# A nanobody against UPF0235 protein KDC27_10895

A positively charged arginine sits on a loop of UPF0235 protein KDC27_10895, from an Acidobacteriota bacterium, beside a strand and an alanine-rich helical surface. This patch is the target of a 113-residue nanobody. Every structure and binding outcome described here is computed, not measured.

Target sequence: MGRITLRVQPGAAKRRVAGKVGEEWKIAVTAPPVDGKANQASIELVAAVCGTAKSSVTLIAGATARRKVFEVEGKTPEELEASFRAAGTSLR

Starting nanobody: EVQLVESGGGVVQPGGSLRLSCVASRITVRSTIMAWYRQTPGNQRDWLATIYRDGSTKYADSVKGRFTVSRDNAKNTVYLQMNSLRPEDTALYYCRDVLGEYWGQGTLVTVSS

This is the structural model for those sequences.
Amino acid sequence: MGRITLRVQPGAAKRRVAGKVGEEWKIAVTAPPVDGKANQASIELVAAVCGTAKSSVTLIAGATARRKVFEVEGKTPEELEASFRAAGTSLR
Amino acid sequence: EVQLVESGGGVVQPGGSLRLSCVASRITVRSTIMAWYRQTPGNQRDWLATIYRDGSTKYADSVKGRFTVSRDNAKNTVYLQMNSLRPEDTALYYCRDVLGEYWGQGTLVTVSS
């Protein structure tokens, strides 16, 4: 299973896969950063972007930070990167 | 308001083919991530296929080689071509605007003799 580190912006007006911040993709979720809502929304967006079930995505680090690490069952790190690259091609 | 309207479902024999359509309004299919899911009673919606902004595609292993997602930007429509259908493909099929968080109403596909 593969891991991907993302920068997560909670409370945004729209869900987005934004450009990279350094080597890491930035995503935005609409959920507020309270009671784990932003974490769950991030799991859901990762699953949707990568084309897998929500239950295959686990937040393994960064529960209280904007920099979060997700583990995705059945995907390689290369597949995860390719999915985010395909999702974020219109960075401007 | 955004609308996604699926069509093309029906009854087909095993080994048959169907093409589903998802016509979008108030969004541009090229400008978002579009995906197909299906659902059987009592289960969660299962992801099947995605077409990304850049036109690249991904498929669930269960349908790879049998299903093809495509889009026609001029008609603002996403398609799912389903070949070599099996009884386990029987489900309600939905299209989804992943980034905008919109779903269609679904179209029923029944594969049986």
């Amino acid at each position: 299973m593969g891991r991907i580190t993302l920068r997560v912006q909670p409370g945004a007006a729209k869900r987005r896969v934004a450009g990279k911040v350094g080597e890491e993709w930035k995503i935005a979720v609409t959920a507020p950063p309270v009671d784990g809502k932003a974490n769950q929304a991030s799991i859901e967006l990762v699953a949707a972007v990568c084309g897998t079930a929500k239950s295959s995505v686990t937040l393994i680090a960064g529960a209280t930070a904007r920099r979060k690490v997700f583990e995705v069952e059945g995907k390689t790190p290369e597949e995860l990167e390719a999915s985010f690259r395909a999702a974020g091609t219109s960075l401007r | 308001e955004v609308q996604l309207v699926e069509s093309g479902g029906g009854v087909v024999q095993p080994g048959g083919s169907l093409r589903l359509s998802c016509v979008a309004s108030r969004i541009t299919v090229r400008s978002t991530i579009m995906a197909w899911y299906r659902q059987t009673p009592g289960n969660q919606r299962d992801w099947l296929a995605t077409i990304y902004r850049d036109g690249s595609t991904k498929y669930a292993d269960s349908v790879k080689g049998r299903f093809t997602v495509s889009r026609d930007n001029a008609k603002n429509t996403v398609y799912l071509q389903m070949n070599s259908l099996r009884p386990e493909d029987t489900a309600l099929y939905y299209c989804r605007d992943v980034l905008g968080e919109y779903w269609g109403q679904g179209t029923l596909v029944t594969v049986s003799s």

Residues are numbered sequentially along each chain, without an antibody numbering scheme. Each step makes one or more swaps in the parent sequence, the best binder so far, and is compared with it.

## CDR3 and the neighbouring loops

Step 1 is L99Y+E101D. In the binder's CDR3, Leu99 grazes target Arg15 and Leu45, while Glu101 forms a salt bridge with Arg15. How does the pair change affinity?

Result: It probably raises it, and both swaps enter the parent sequence. Tyr99 lies against target Arg16 and Val17, hydrogen-bonds to the backbone of Val17 and Ala87, and bonds to Arg15 through its own backbone. Asp101 keeps the salt bridge, and binder Arg53 gains a bond to Ala87's backbone. Tyrosine's reach and hydroxyl plausibly help, though neither swap is tested alone.

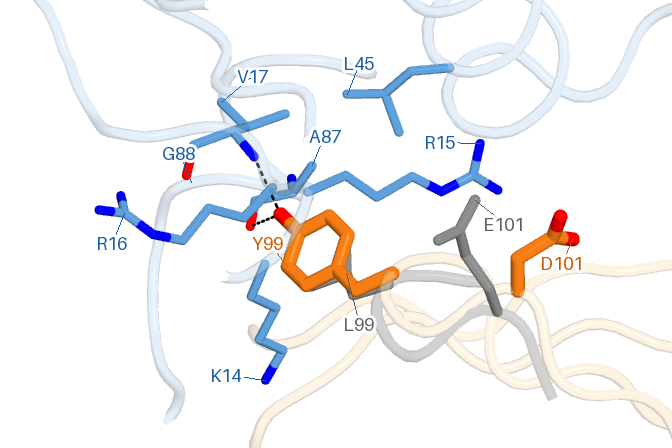
L99Y+E101D near target Arg15, Arg16, Val17 and Ala87, with old side chains gray, new ones orange and target residues blue. In every panel, a dashed line is a polar contact in that particular model; the text counts only contacts that most of the models share.

Step 2 is T32S+R53F. The binder's Thr32, in CDR1, has no steady contact. Its Arg53, in CDR2, hydrogen-bonds to target Ala87, Ser90 and Leu91. Does the pair make the association less stable?

Result: Yes, predicted stability falls. Phe53 rests against target Ala87, Thr89 and Ser90 without those bonds, and binder Tyr52 and Asp54 lose contacts. Ser32 stays clear of the target. Either swap could be responsible.

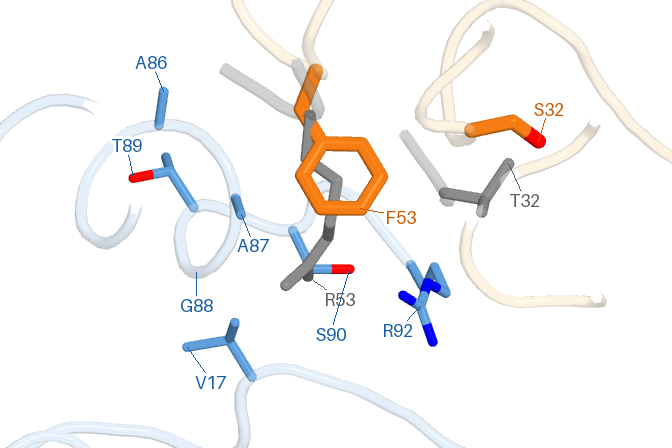
T32S+R53F, with target Ala87, Thr89 and Ser90.

Step 3 is Y99E+D101M. Binder Tyr99 links the target's Val17 and Ala87, and Asp101 pairs with Arg15. True or false: these swaps weaken binding.

Result: True, predicted binding is far weaker, and no reliable complex emerges. Glutamate lacks the ring and methionine the charge, so both CDR3 interactions may suffer.

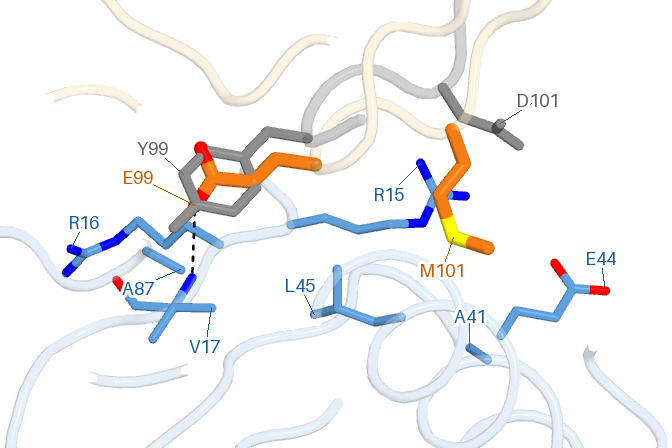
Y99E+D101M, with target Arg15, Arg16 and Val17.

Step 4 is T32S alone, removing a methyl group from a binder residue with no lasting target contact. How does it change affinity?

Result: It probably lowers it sharply, leaving the binder's placement uncertain. The contacts explain neither this nor the milder loss when R53F accompanies it. Threonine may support the shape of CDR1.

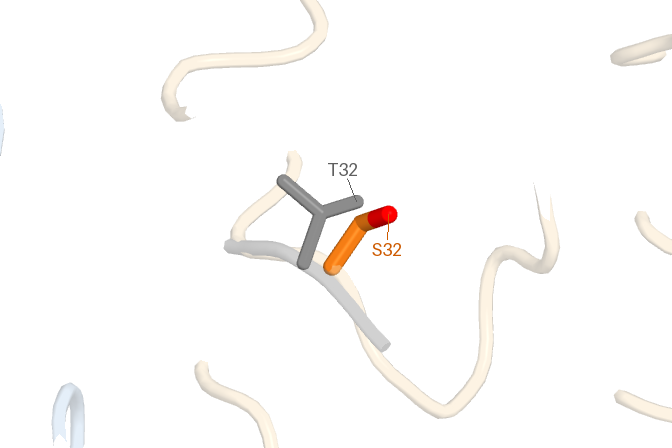
T32S, with no target residue near enough to draw.

Step 5 is Y52L+Y99V. In CDR2, binder Tyr52 covers target Ser83, Ala86 and Ala87 and hydrogen-bonds to Val49's backbone. Binder Tyr99 lies along the target strand. Is the association less stable after these swaps?

Result: Yes, it is expected to be much less stable, with no dependable binding geometry. The smaller aliphatic side chains probably cannot replace the rings or their hydroxyl bonds.

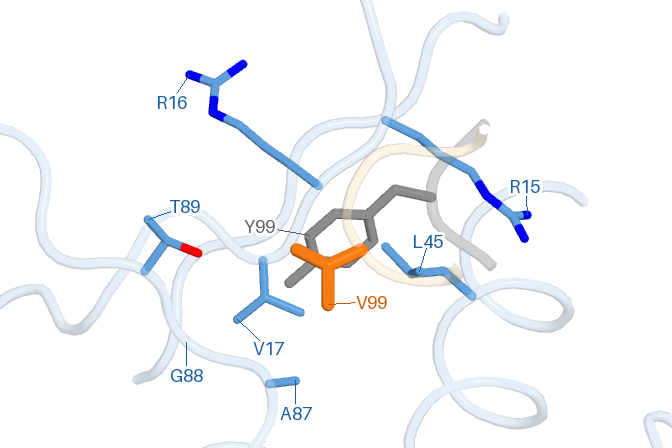
Y99V, with target Arg15, Arg16, Val17 and Ala87.

## CDR2 and the helical surface

Step 6 is K58N. The binder's Lys58, in CDR2, hydrogen-bonds to target Ser83 and sits close to target Lys75. True or false: this swap weakens binding.

Result: False, predicted binding strengthens, and Asn58 is carried forward. It only brushes target Cys50, Lys75 and Ser83. Relieving repulsion between the lysines probably outweighs the lost hydrogen bond.

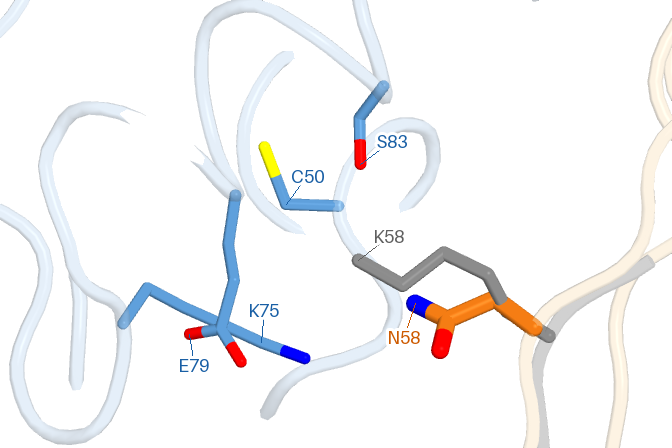
K58N, with target Cys50, Lys75 and Ser83.

Step 7 is R53T+G55P. Binder Arg53 hydrogen-bonds to target Ser90 and the backbone of Ala87, while its CDR2 neighbour Gly55 skims target Leu91. What happens to affinity?

Result: It probably stays about the same, so the parent sequence stands. Thr53 bonds to target Thr89's backbone, and Pro55 makes no steady contact. Arginine's particular bonds appear replaceable.

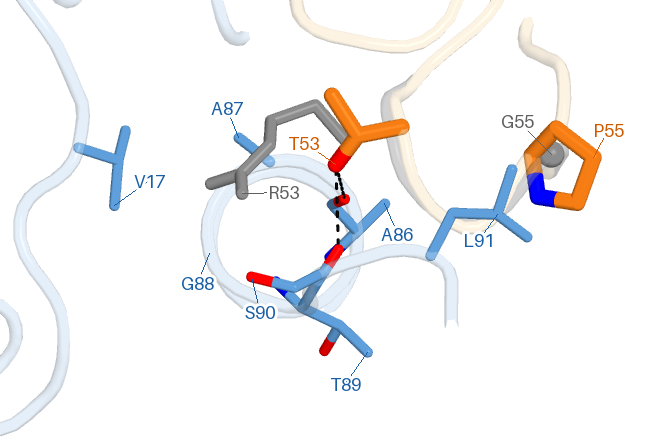
R53T+G55P, with target Ala87, Thr89, Ser90 and Leu91.

Step 8 is R53L+V98F. Binder Arg53 bonds to target Ala87 and Ser90. In CDR3, Val98 nestles against target Ala48 and hydrogen-bonds to Arg15 through its backbone. Does the pair destabilize the association?

Result: Yes, severely in the prediction, which settles on no trustworthy arrangement. Since position 53 has already accepted a change, crowding of the helix by Phe98 is a plausible, unproven cause.

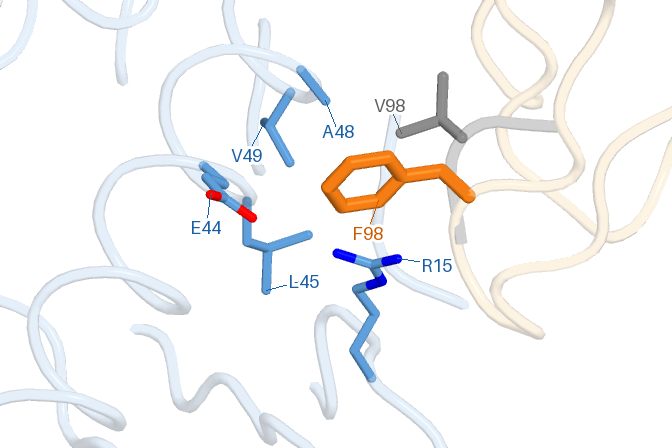
V98F, with target Arg15, Leu45, Ala48 and Val49.

Step 9 is Y52R+V98G. Binder Tyr52 covers the helical alanines and bonds to target Val49 and Ser83, while Val98 meets target Ala48. True or false: these swaps weaken binding.

Result: True, computed binding drops steeply and no clear complex forms. Arginine would put charge on a largely nonpolar patch, and glycine would remove the side chain touching Ala48. Either might suffice.

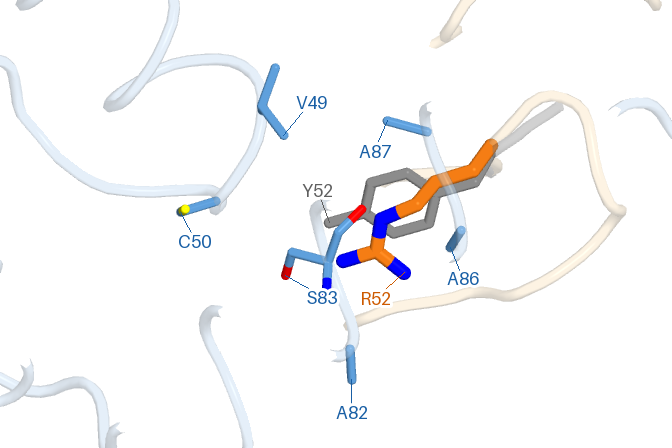
Y52R laid onto the earlier design's pose, with target Val49, Ser83, Ala86 and Ala87.

Step 10 is Y52F+Y99F, removing a hydroxyl from each binder tyrosine. Tyr52 bonds to target Val49 and Ser83, and Tyr99 to the backbone of Val17 and Ala87. How does affinity respond?

Result: It probably falls a long way. Phe52 shifts to target Cys50 and Gly51, and Phe99 keeps only its contact with Ala87. Binder Asp54 leaves target Ala86, and a new salt bridge from binder Arg96 to target Glu44 does not compensate. At least one hydroxyl seems necessary to hold the rings in place.

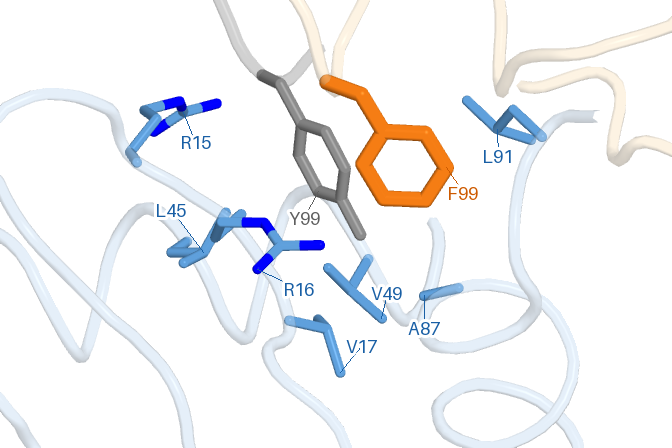
Y99F, with target Arg15, Arg16, Val17 and Ala87.

## Around target Ala87 and Arg15

Step 11 is I33Q+V98F. The binder's Ile33, in CDR1, leans on target Ala87, and its Val98 on target Ala48. Does the association become less stable?

Result: Yes, predicted stability plunges, and the binder cannot be placed reliably. Phe98 again accompanies a large loss, but polar glutamine may also suit the alanine surface poorly.

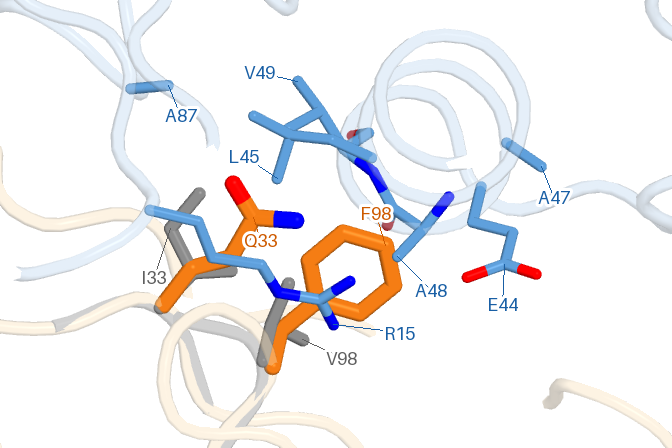
I33Q+V98F laid onto the earlier design's pose, with target Ala48, Val49 and Ala87.

Step 12 is T57L. The binder's Thr57, in CDR2, makes no persistent target contact. True or false: this swap weakens binding.

Result: False, predicted binding hardly shifts, and the swap is not kept. Leu57 also stays off the target, so its added nonpolar surface presumably has nothing to meet.

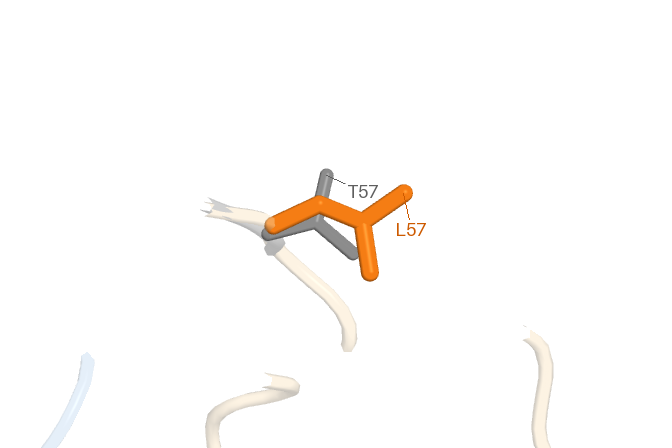
T57L, with no target residue within drawing range.

Step 13 is I33V+Y99L. Binder Ile33 touches target Ala87, while Tyr99 lies along target Arg15, Arg16 and Val17 and bonds to the backbone of Val17 and Ala87. How does the pair change affinity?

Result: It probably lowers it. Val33 still reaches Ala87, but Leu99 only glances off Arg15, Val17 and Ala87. Binder Arg53 adds bonds to target Ala86 and Gly88, without making up the difference. The missing tyrosine is the likelier cause.

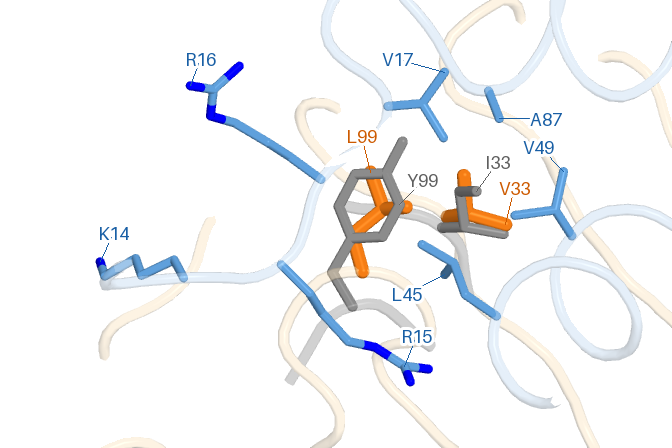
I33V+Y99L, with target Arg15, Val17 and Ala87.

Step 14 is D101W. Binder Asp101 rests against target Arg15 and forms a salt bridge with it. Does this swap make the association less stable?

Result: Yes, much less stable by prediction, with no convincing pose. This single swap shows that position 101 matters, probably through the lost charge pairing, although tryptophan's bulk may contribute.

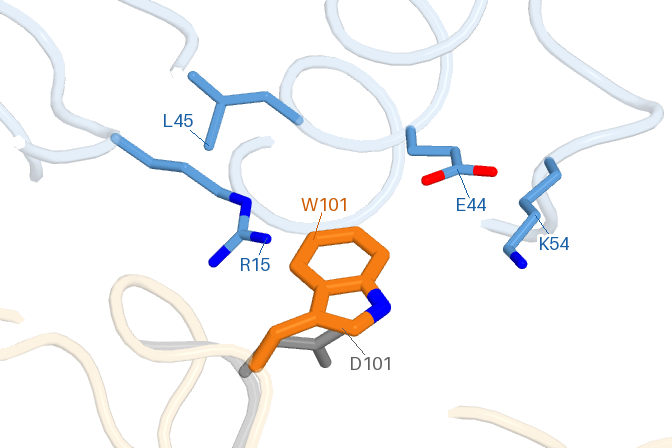
D101W, with target Arg15, Glu44 and Leu45.

Step 15 is Y52E+R53H. Binder Tyr52 bonds to target Val49 and Ser83 and covers Ala86 and Ala87, while Arg53 bonds to Ala87 and Ser90. True or false: these swaps weaken binding.

Result: True, expected binding is far weaker, and the binder adopts a different pose. Glu52 touches target Ala61 and bonds to Gly62's backbone, while His53 has no steady partner. A charged residue probably cannot replace the ring on the alanine patch.

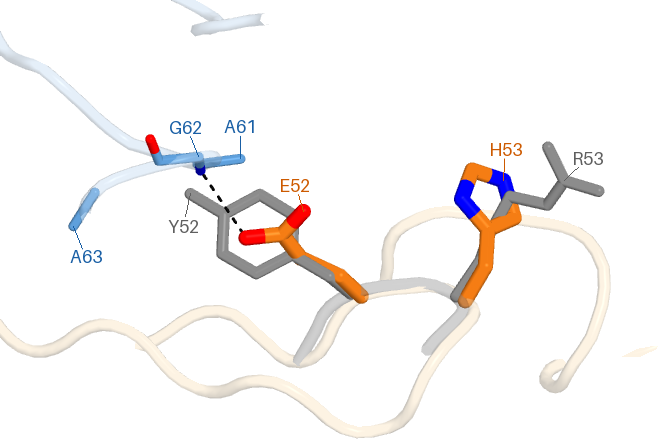
Y52E+R53H, with the old binder laid onto the new pose beside target Ala61, Gly62 and Ala63.

Step 16 is I33L+D101I. Binder Ile33 sits against target Ala87, and Asp101 pairs with target Arg15. What does this do to affinity?

Result: It probably lowers it greatly, and the modelled complex is unreliable. Isoleucine cannot form the salt bridge, which could explain the loss whatever Leu33 contributes.

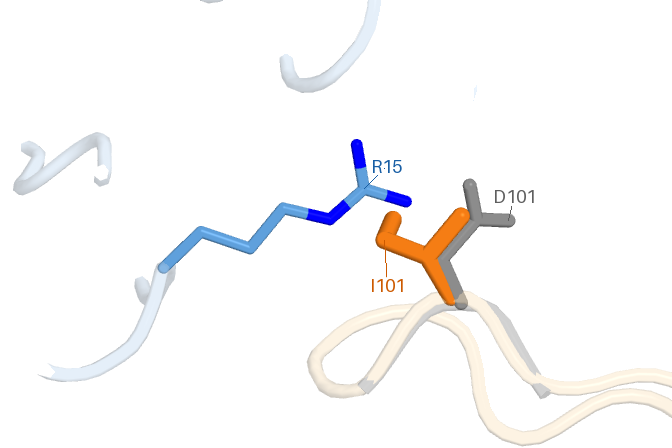
D101I laid onto the earlier design's pose, with target Arg15.

Step 17 is Y99L+D101A. Binder Tyr99 holds the target strand and Ala87, and Asp101 holds target Arg15. Is the association less stable with these swaps?

Result: Yes, computed stability is far lower. Leu99 makes only faint contacts, Ala101 scarcely reaches Arg15, and binder Tyr52 loses its bond to target Ser83. The drop exceeds that in step 13, which also has Leu99, suggesting that the acid matters even when its replacement is small.

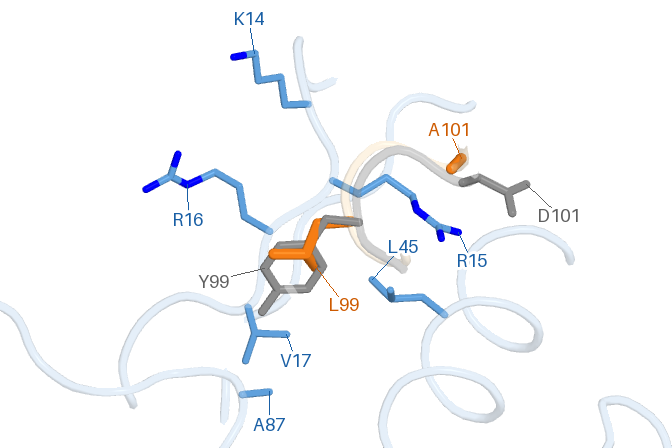
Y99L+D101A, with target Arg15, Arg16, Val17 and Leu45.

## The helix from Ala82 to Ala87

Step 18 is R53L+S56F. Binder Arg53 hydrogen-bonds to target Ala87 and Ser90, while Ser56, also in CDR2, grazes target Ala86. True or false: the pair weakens binding.

Result: False, predicted binding is stronger, and both swaps join the parent sequence. Phe56 lies across target Ala82 and Ala86, while Leu53 lightly touches Ala86 and Ala87. Covering small nonpolar side chains with a ring plausibly helps, though neither swap is isolated. Leu53's acceptability here also points to Phe98 as the problem in step 8.

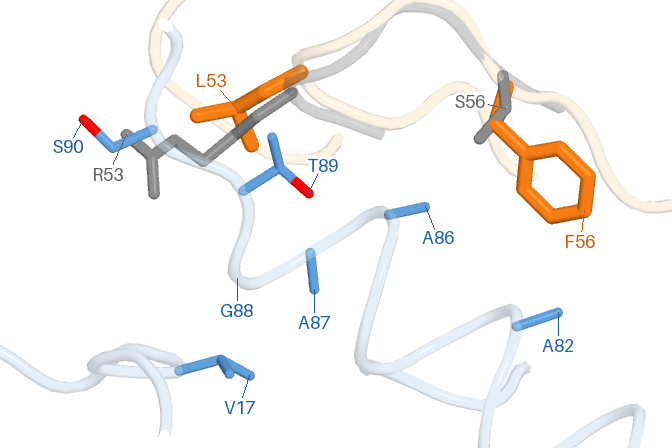
R53L+S56F, with target Ala82, Ala86 and Ala87.

Step 19 is I33M+D101T. Binder Ile33 contacts target Ala87, and Asp101 keeps its salt bridge with target Arg15. How does the pair change affinity?

Result: It probably lowers it drastically, with no well-defined complex. Threonine is polar but uncharged, so it likely cannot stand in for aspartate. Methionine's share is unknown.

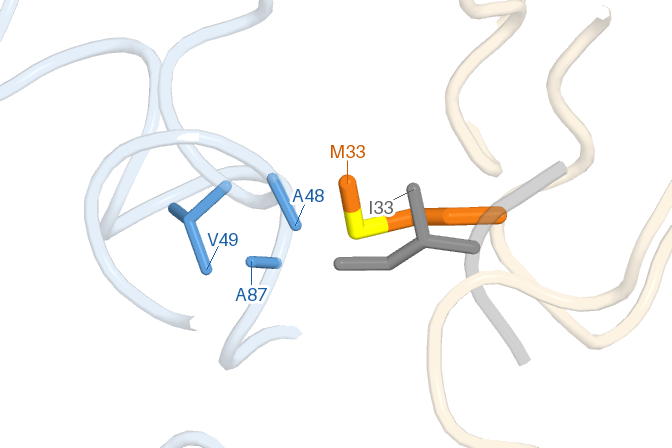
I33M, with target Ala48, Val49 and Ala87.

## The whole interface

The best design is that of step 18, carrying R53L+S56F+K58N+L99Y+E101D. It is predicted to bind far better than the starting nanobody, with a confidently modelled interface.

Final nanobody: EVQLVESGGGVVQPGGSLRLSCVASRITVRSTIMAWYRQTPGNQRDWLATIYLDGFTNYADSVKGRFTVSRDNAKNTVYLQMNSLRPEDTALYYCRDVYGDYWGQGTLVTVSS

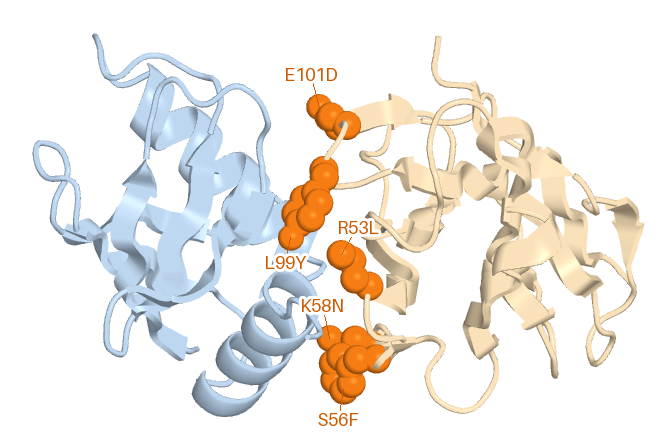
The final complex, with the target pale blue, the binder pale orange and side chains that differ from the start as orange spheres.

The predictions favor an acid at binder position 101 to pair with target Arg15, and tyrosines at binder positions 52 and 99, whose rings cover the surface while their hydroxyls reach its backbone. They also favor keeping compact nonpolar side chains, binder Ile33 and Val98, against target Ala87 and Ala48, though these positions are only tested alongside other swaps. An aromatic ring at binder position 56, accompanied by Leu53, suits target Ala82 and Ala86, and neutral Asn58 suits the neighbourhood of target Lys75.

Binder positions 53 and 57 appear more forgiving. The predictions argue against losing the acid or the tyrosines, placing positive charge at position 58, putting phenylalanine or glycine at 98, and trimming Thr32 to serine, even though it makes no steady contact with the target.